Student: The target is an IS110 family transposase from an unclassified Pseudoalteromonas: TAIELVITLEPTGVYHEALMYFLHEQGFNIILANPGKAKKYADALNIIHKTDKSDATMLAHYGCAKHAVVDYWQPEALEVRELKALIRRLDALESNRQREANRLDASEFRNVTARVCQPIKETIEFLDDEIKKLKSDI

The starting minibinder is: DPPLRIELEASITPTPDGYLLTIRIRQLDDDIEPPLPQDARPGSRVALALILDDDGRLREAAIADDDGIVSAADVFR

This is the structural model for those sequences.
């Protein structure tokens, strides 16, 4: 009896993800359009002019038509998102540490002065401290 | 953790002939109000499409119902 409102979006960056979480919290049903399927649907509608308005119109029609079997977008739990972000940050720190360690090994092989090696050692110590802190958070 | 750029409010008000769907899209950097949507049939699905730019600002929005008729809130900046 009531109107079923759905919100249709395309995945185009990080900002629409924040909007999707907000809309989901507000109770909206979200359809995240697959770009390939949306293109095929636009072709079926014989969209002649590719403008922002025609793209939006196509997505609206897609939202109405693509619902014989509805899979609304669902957010990952916040805890899972946070853990994934922490793990990615850890991977980046470890990669940076490995690069600095390689630089130090090369410098020591060539017997370069302590002035060159000491900043590298200090960077490694900083990265080791950050890695230790991050692992304790995970 | 990108900032939220857009807020959306929607309400559905019964009318003698069906429903009035009101959609308000607020872009946090702009003073933009959409026009009121047209009446929707009882039991229909209404889809609101939002197209964002790379900064998360609204570039375009459109609304359609089960019949594929574009109605109500056209795009606003």

All structures and binding effects here are inferred by computation rather than observed. Assess whether the binder edits p.Ser44Asn, p.Ala61His and p.Ile63Met damage binding.

Tutor: They don't; predicted binding is about the same, so the starting design remains the incumbent. Binder loop residue 44 keeps its backbone hydrogen bond to target Glu4, which needs no particular side chain. On the binder's fifth strand, His61 adds a backbone hydrogen bond with target Lys53, while residue 63 still only grazes target Ala60.

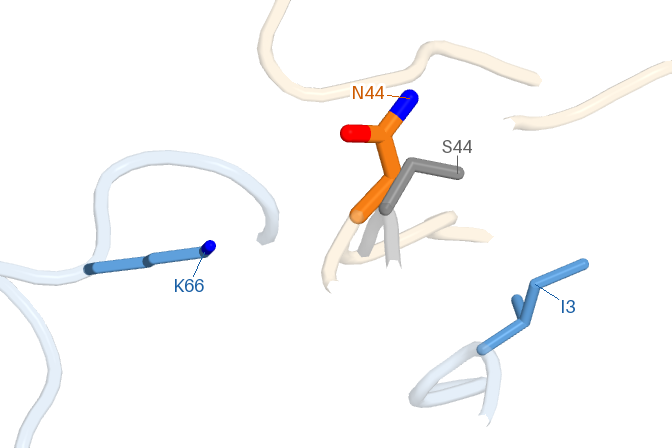
Edit p.Ser44Asn, with the old side chain gray, the new one orange, and target Ile3 and Lys66 blue. Each close-up shows one of several predicted models, with close polar atoms joined by dashes; some don't hold up in repeat predictions, and the text doesn't count them.

Student: Should p.Gly56Met, p.Asp65Met and p.Val70Tyr go into affinity maturation?

Tutor: No; they seem to undermine predicted binding. Binder residues 56 and 65 start at the interface's fringe, while loop residue Val70 rests on target Thr57 and His61. Tyrosine may crowd that helix, but the mutant cannot be placed reliably.

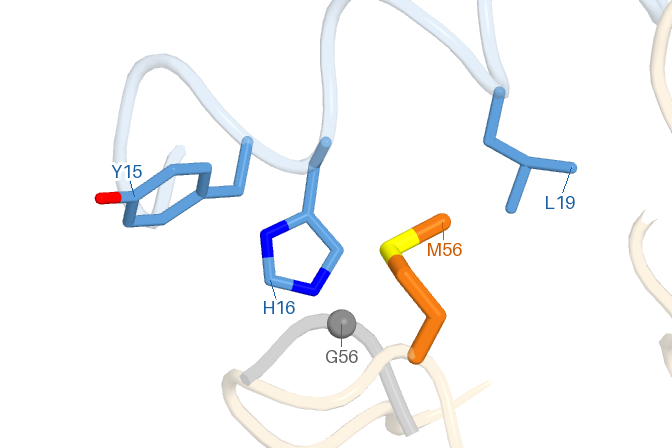
Edit p.Gly56Met with target Tyr15, His16 and Leu19.

Student: How would binding shift with p.Leu8Ala, p.Pro35Ser, p.Pro37Glu and p.Ala40Asp?

Tutor: It is predicted to weaken greatly, and no dependable complex emerges. In the incumbent, first-strand Leu8 nestles against target Ile7, Leu23 and Phe28, and binder Ala40 meets target Ile3. Shrinking one and charging the other plausibly spoils this hydrophobic packing.

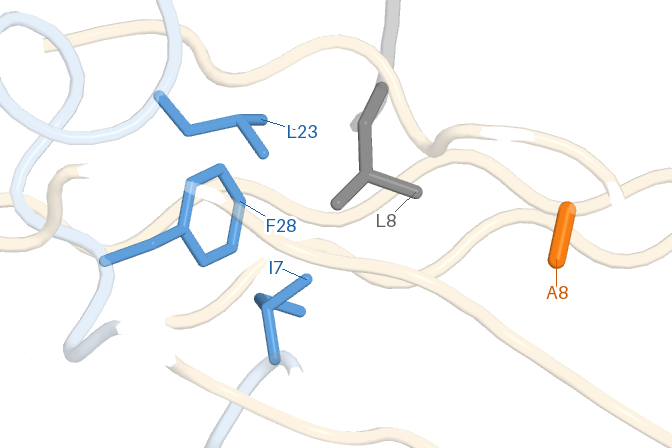
Edit p.Leu8Ala, overlaid on the earlier pose, with target Ile7, Leu23 and Phe28.

Student: Suppose I introduce p.Pro2Asp, p.Leu4Asp and p.Val46Arg. What happens to binding?

Tutor: Predicted binding drops sharply, with no trustworthy placement. The incumbent's Pro2 covers target Val14 and Tyr15, its Leu4 covers target Leu19 and Phe22, and its Val46 covers target Ile3 and Leu5. Charges probably suit these greasy patches poorly.

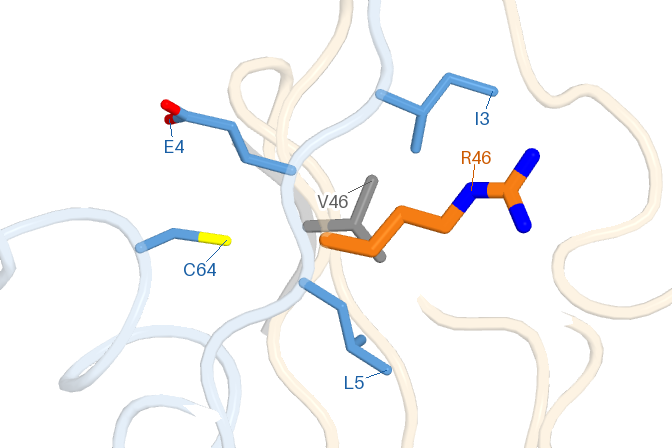
Edit p.Val46Arg with target Ile3, Glu4, Leu5 and Cys64.

Student: Assess whether p.Ile6Trp, p.Tyr19Val, p.Leu50Ser and p.Asp55Ile damage binding.

Tutor: They do; modelled binding suffers badly. The incumbent sets Ile6 against target Leu19, Tyr19 against target Ala2 and Ile3, and Leu50 against target Ile7 and Leu9. Resizing all three may disrupt the fit, though the new arrangement is uncertain.

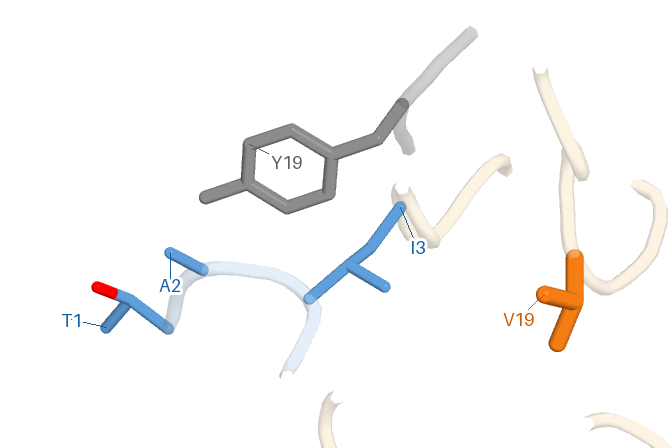
Edit p.Tyr19Val, overlaid on the earlier pose, with target Thr1, Ala2 and Ile3.

Student: Should p.Pro42Lys, p.Leu50Gln and p.Ile63Gln go forward?

Tutor: No; computed binding is far weaker, without a credible complex. Binder residues 42 and 63 hardly reach the target beforehand, so suspicion falls on polar glutamine replacing the fourth strand's hydrophobic Leu50.

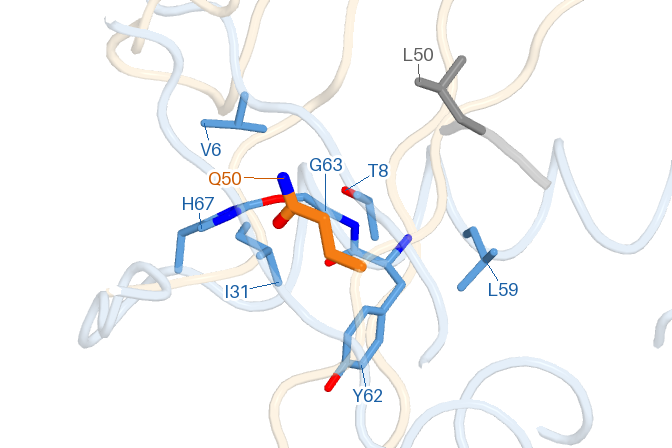
Edit p.Leu50Gln, overlaid on the earlier pose, with target Val6, Thr8 and Leu59.

Student: How would binding shift with p.Glu7Thr, p.Leu50Ala and p.Asp65Gly?

Tutor: It is expected to weaken. Binder Glu7 originally lies against target Phe22, and alanine at binder position 50 is probably too short to replace leucine's packing. Glycine may also loosen the fifth strand, but the new contacts are unclear.

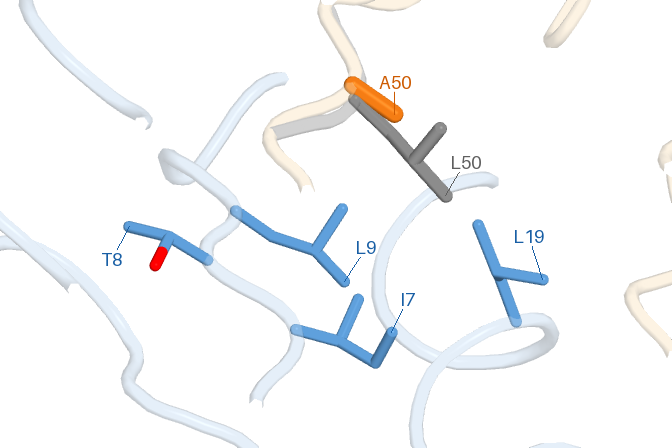
Edit p.Leu50Ala with target Ile7, Thr8, Leu9 and Leu19.

Student: Say I introduce p.Pro37Ser, p.Arg45Ile and p.Ile51Thr. What happens?

Tutor: Predicted binding increases greatly, and this mutant becomes the incumbent. On the binder's fourth strand, Ile45 gives up arginine's salt bridge to target Glu4 and hydrogen bond to target Tyr72, and packs against target Glu4, Val6 and His67. Binder Thr51 keeps target Asp55 and Ala56 but releases Leu59, while binder residue 37 makes no lasting contact. Isoleucine's preference for strands may help, as may threonine's polarity beside an aspartate, but neither edit is isolated.

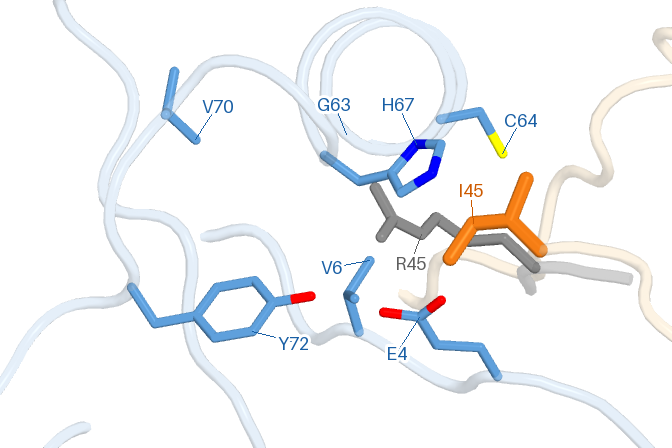
Edit p.Arg45Ile with target Glu4, Val6, His67 and Tyr72.

Student: Assess whether p.Leu4Pro, p.Glu7Arg, p.Pro35Glu and p.Ala40Phe damage binding.

Tutor: They don't; predicted binding improves, making this the incumbent. Where binder Leu4 has come to merely brush target Phe22, Pro4 sits on target Ala18, Leu19 and Phe22. Binder Arg7 regains contact with that phenylalanine, Phe40 takes over alanine's contact with target Ile3, and residue 35 stays clear. Binder Asp1 also gains a salt bridge to target Arg81. Better coverage of the hydrophobic helix may explain the joint gain.

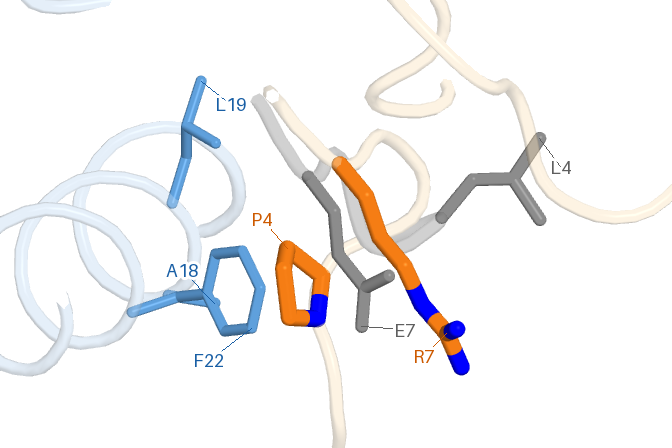
Edits p.Leu4Pro and p.Glu7Arg, with the old binder overlaid on the new pose, beside target Ala18, Leu19 and Phe22.

Student: Should p.Ile45Gln, p.Leu50Phe and p.Asp55Gln go into affinity maturation?

Tutor: No; they seem to undermine modelled binding severely. Binder Gln45 hydrogen-bonds to target His67 but stops packing against Glu4. Binder Phe50 reaches target Ile7 while binder Leu8 loses it, so the ring may displace a neighbour. Binder residue 55 stays peripheral.

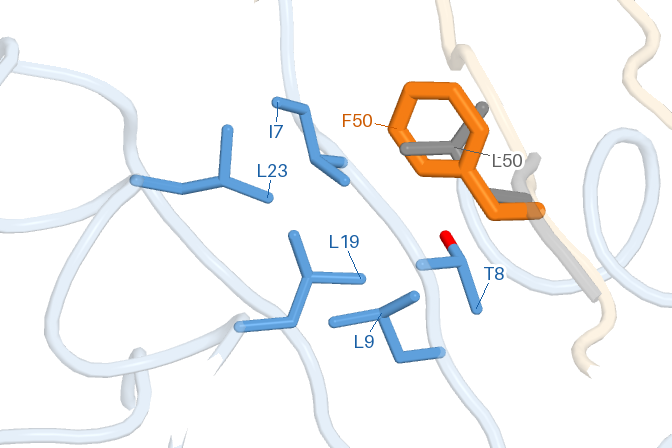
Edit p.Leu50Phe with target Ile7, Leu9, Leu19 and Leu23.

Student: How would binding shift with p.Pro4Ala, p.Phe40Leu, p.Pro42Glu and p.Ser71Pro?

Tutor: It is predicted to weaken. Binder Ala4 keeps only target Phe22 among proline's partners, and the salt bridge to target Arg81 disappears. Binder Leu40 still meets target Ile3, so a looser N-terminal loop is a plausible cause.

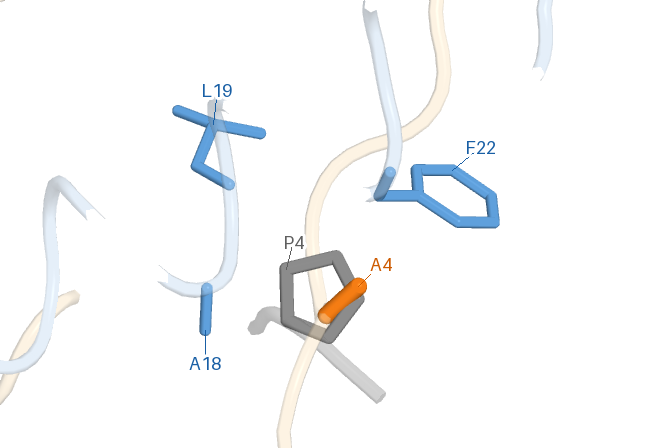
Edit p.Pro4Ala with target Ala18, Leu19 and Phe22.

Student: Suppose I introduce p.Leu48Ile, p.Thr51Ile and p.Ala62Phe. What happens?

Tutor: Computed binding decreases. Binder Ile48 keeps its backbone bonds but trades target Ile7 for Leu5. Binder Ile51 adds target Asp55 and Leu59, and binder Phe62 adds target Thr57 and Ala60, yet contacts with target Tyr15, Leu23 and Cys64 are lost elsewhere. The added bulk perhaps unseats the sheet.

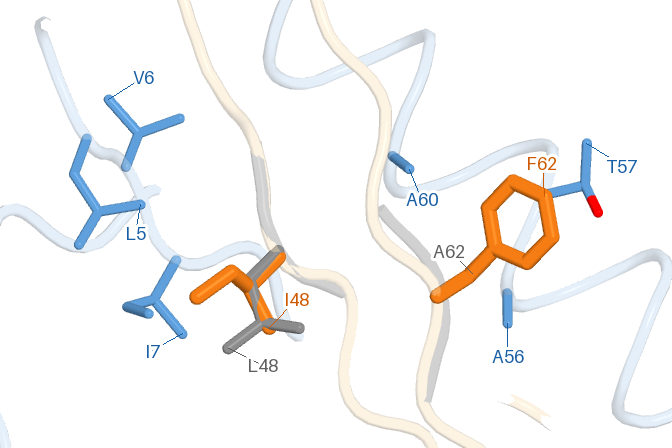
Edits p.Leu48Ile and p.Ala62Phe with target Leu5, Ile7, Ala56, Thr57 and Ala60.

Student: Assess whether p.Arg7Phe, p.Ala47Glu, p.Leu52His and p.Val70Asp damage binding.

Tutor: They do; predicted binding suffers heavily. The binder docks differently, its residue 7 leaving target Phe22 for Val6, Gly63, Cys64 and His67. Binder residue 47 loses target Ala60, Gly63 and Cys64, and residue 52 loses target Tyr15, His16 and Leu19. Glutamate probably cannot fit alanine's tight spot.

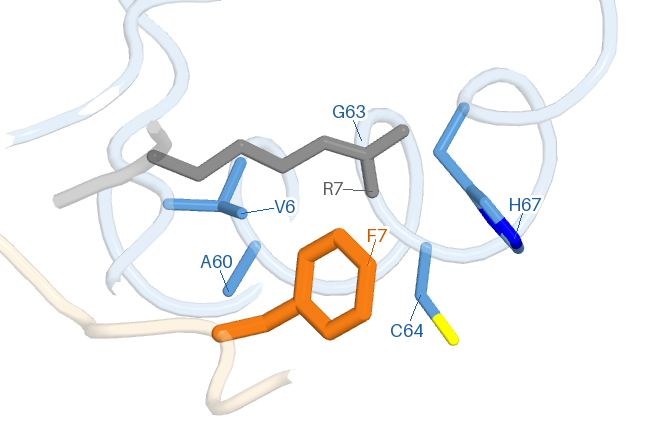
Edit p.Arg7Phe, with the old binder overlaid on the new pose, beside target Val6, Gly63, Cys64 and His67.

Student: Should p.Tyr19Met, p.Ser44Tyr and p.Ile45Arg go forward?

Tutor: No; expected binding is much poorer. On the binder's second strand, Met19 loses tyrosine's hold on target Thr1, Ala2 and Ile3. Binder Tyr44 loses the backbone bond to target Glu4, and binder Arg45 recovers no salt bridge. The target's N-terminus seems less well held.

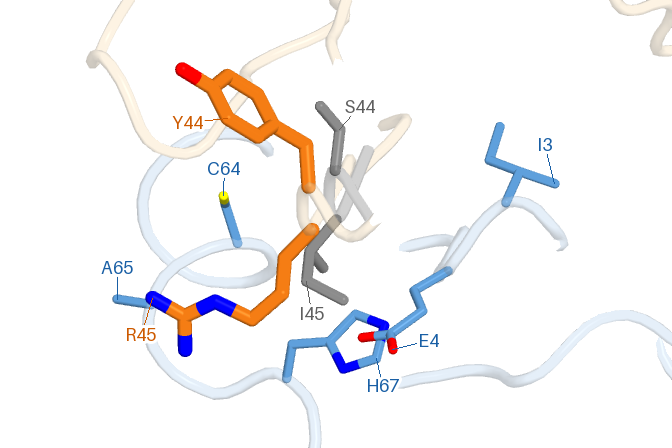
Edits p.Ile45Arg and p.Ser44Tyr with target Ile3, Glu4 and His67.

Student: How would binding shift with p.Tyr19Leu, p.Ser44Glu, p.Leu48Tyr and p.Asp55Glu?

Tutor: It is predicted to weaken greatly. Binder residues 44, 48 and 55 keep their contacts, but Leu19 lets go of the target's N-terminus, as methionine does. That suggests tyrosine's ring matters there, without clearing the other edits.

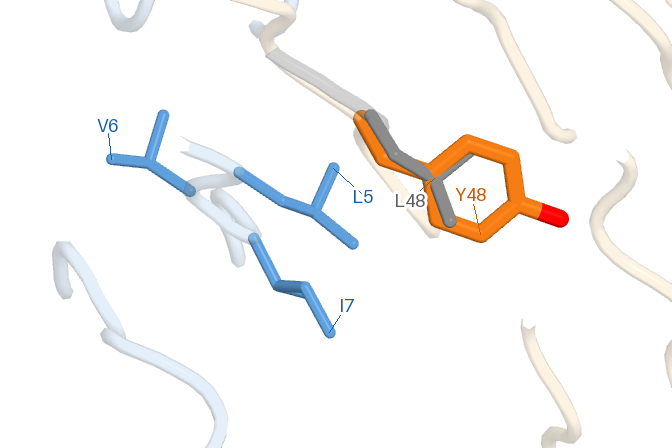
Edit p.Leu48Tyr with target Leu5, Val6 and Ile7.

Student: Say I introduce p.Arg5Lys, p.Leu8Met, p.Glu60Arg and p.Ala64Gly. What happens?

Tutor: Modelled binding falls steeply. Every edited position disengages: 5 from target Tyr15, 8 from its hydrophobic patch, 60 from target Asp52, Lys53 and Ala56, and 64 from target Ala60 and His61. Arginine may repel target Lys53, but such broad loss singles out no cause.

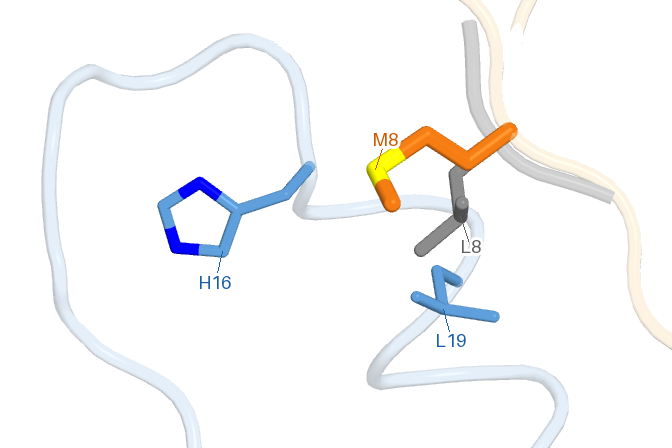
Edit p.Leu8Met, with the old binder overlaid on the new pose, beside target His16 and Leu19.

Student: Assess whether p.Ile45Val, p.Leu48Ser, p.Asp55Asn and p.Asp65Asn damage binding.

Tutor: They do; predicted binding suffers. Binder Val45 keeps isoleucine's partners and adds target Cys64, and both asparagines stay marginal. Binder Ser48 retains its backbone bonds but loses target Ile7, suggesting that strand pairing needs hydrophobic support. Binder Pro4 also slips off target Ala18 and Phe22.

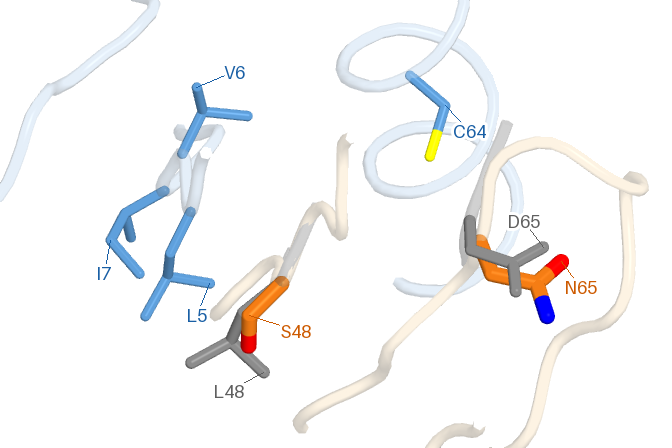
Edits p.Leu48Ser and p.Asp65Asn with target Leu5, Val6, Ile7 and Cys64.

Student: Which design is best overall?

Tutor: The incumbent carrying p.Leu4Pro, p.Glu7Arg, p.Pro35Glu, p.Pro37Ser, p.Ala40Phe, p.Arg45Ile and p.Ile51Thr has a confidently modelled interface and is predicted to bind far better than the start: DPPPRIRLEASITPTPDGYLLTIRIRQLDDDIEPELSQDFRPGSIVALALTLDDDGRLREAAIADDDGIVSAADVFR

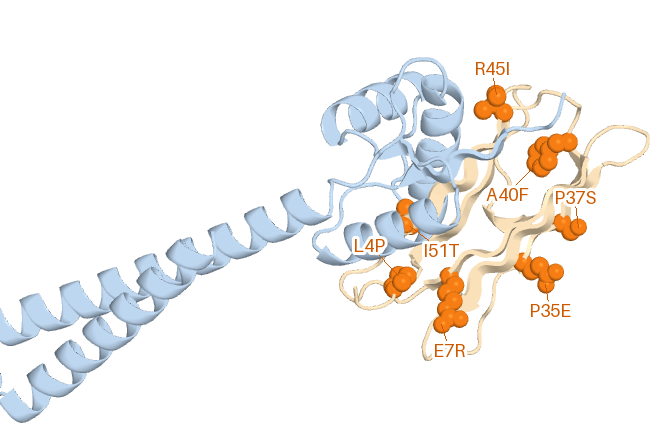
The final complex, with the target pale blue, the binder pale orange, and side chains differing from the start as orange spheres.

Student: What does this target want from a binder?

Tutor: The predictions favor a strand that pairs, through the backbone of binder residues 44, 46, 48 and 50, with target Glu4, Val6 and Thr8. Hydrophobic binder side chains support it: Ile45, Val46, and leucines at 8, 48, 50 and 52. Small binder residues, Ala47, Thr51 and Ala62, face the target helix from Ala56 to Cys64. Binder Tyr19 and Phe40 cover the target's N-terminus, while binder Pro4 and Arg7 cover the helix around target Phe22.

Because the edits come in groups, each preference is an inference. Still, the predictions disfavor charges at binder positions 4, 40, 46 and 47, replacing its Tyr19, extra bulk against the target's alanine-rich helix, and making its central leucines smaller, polar or aromatic.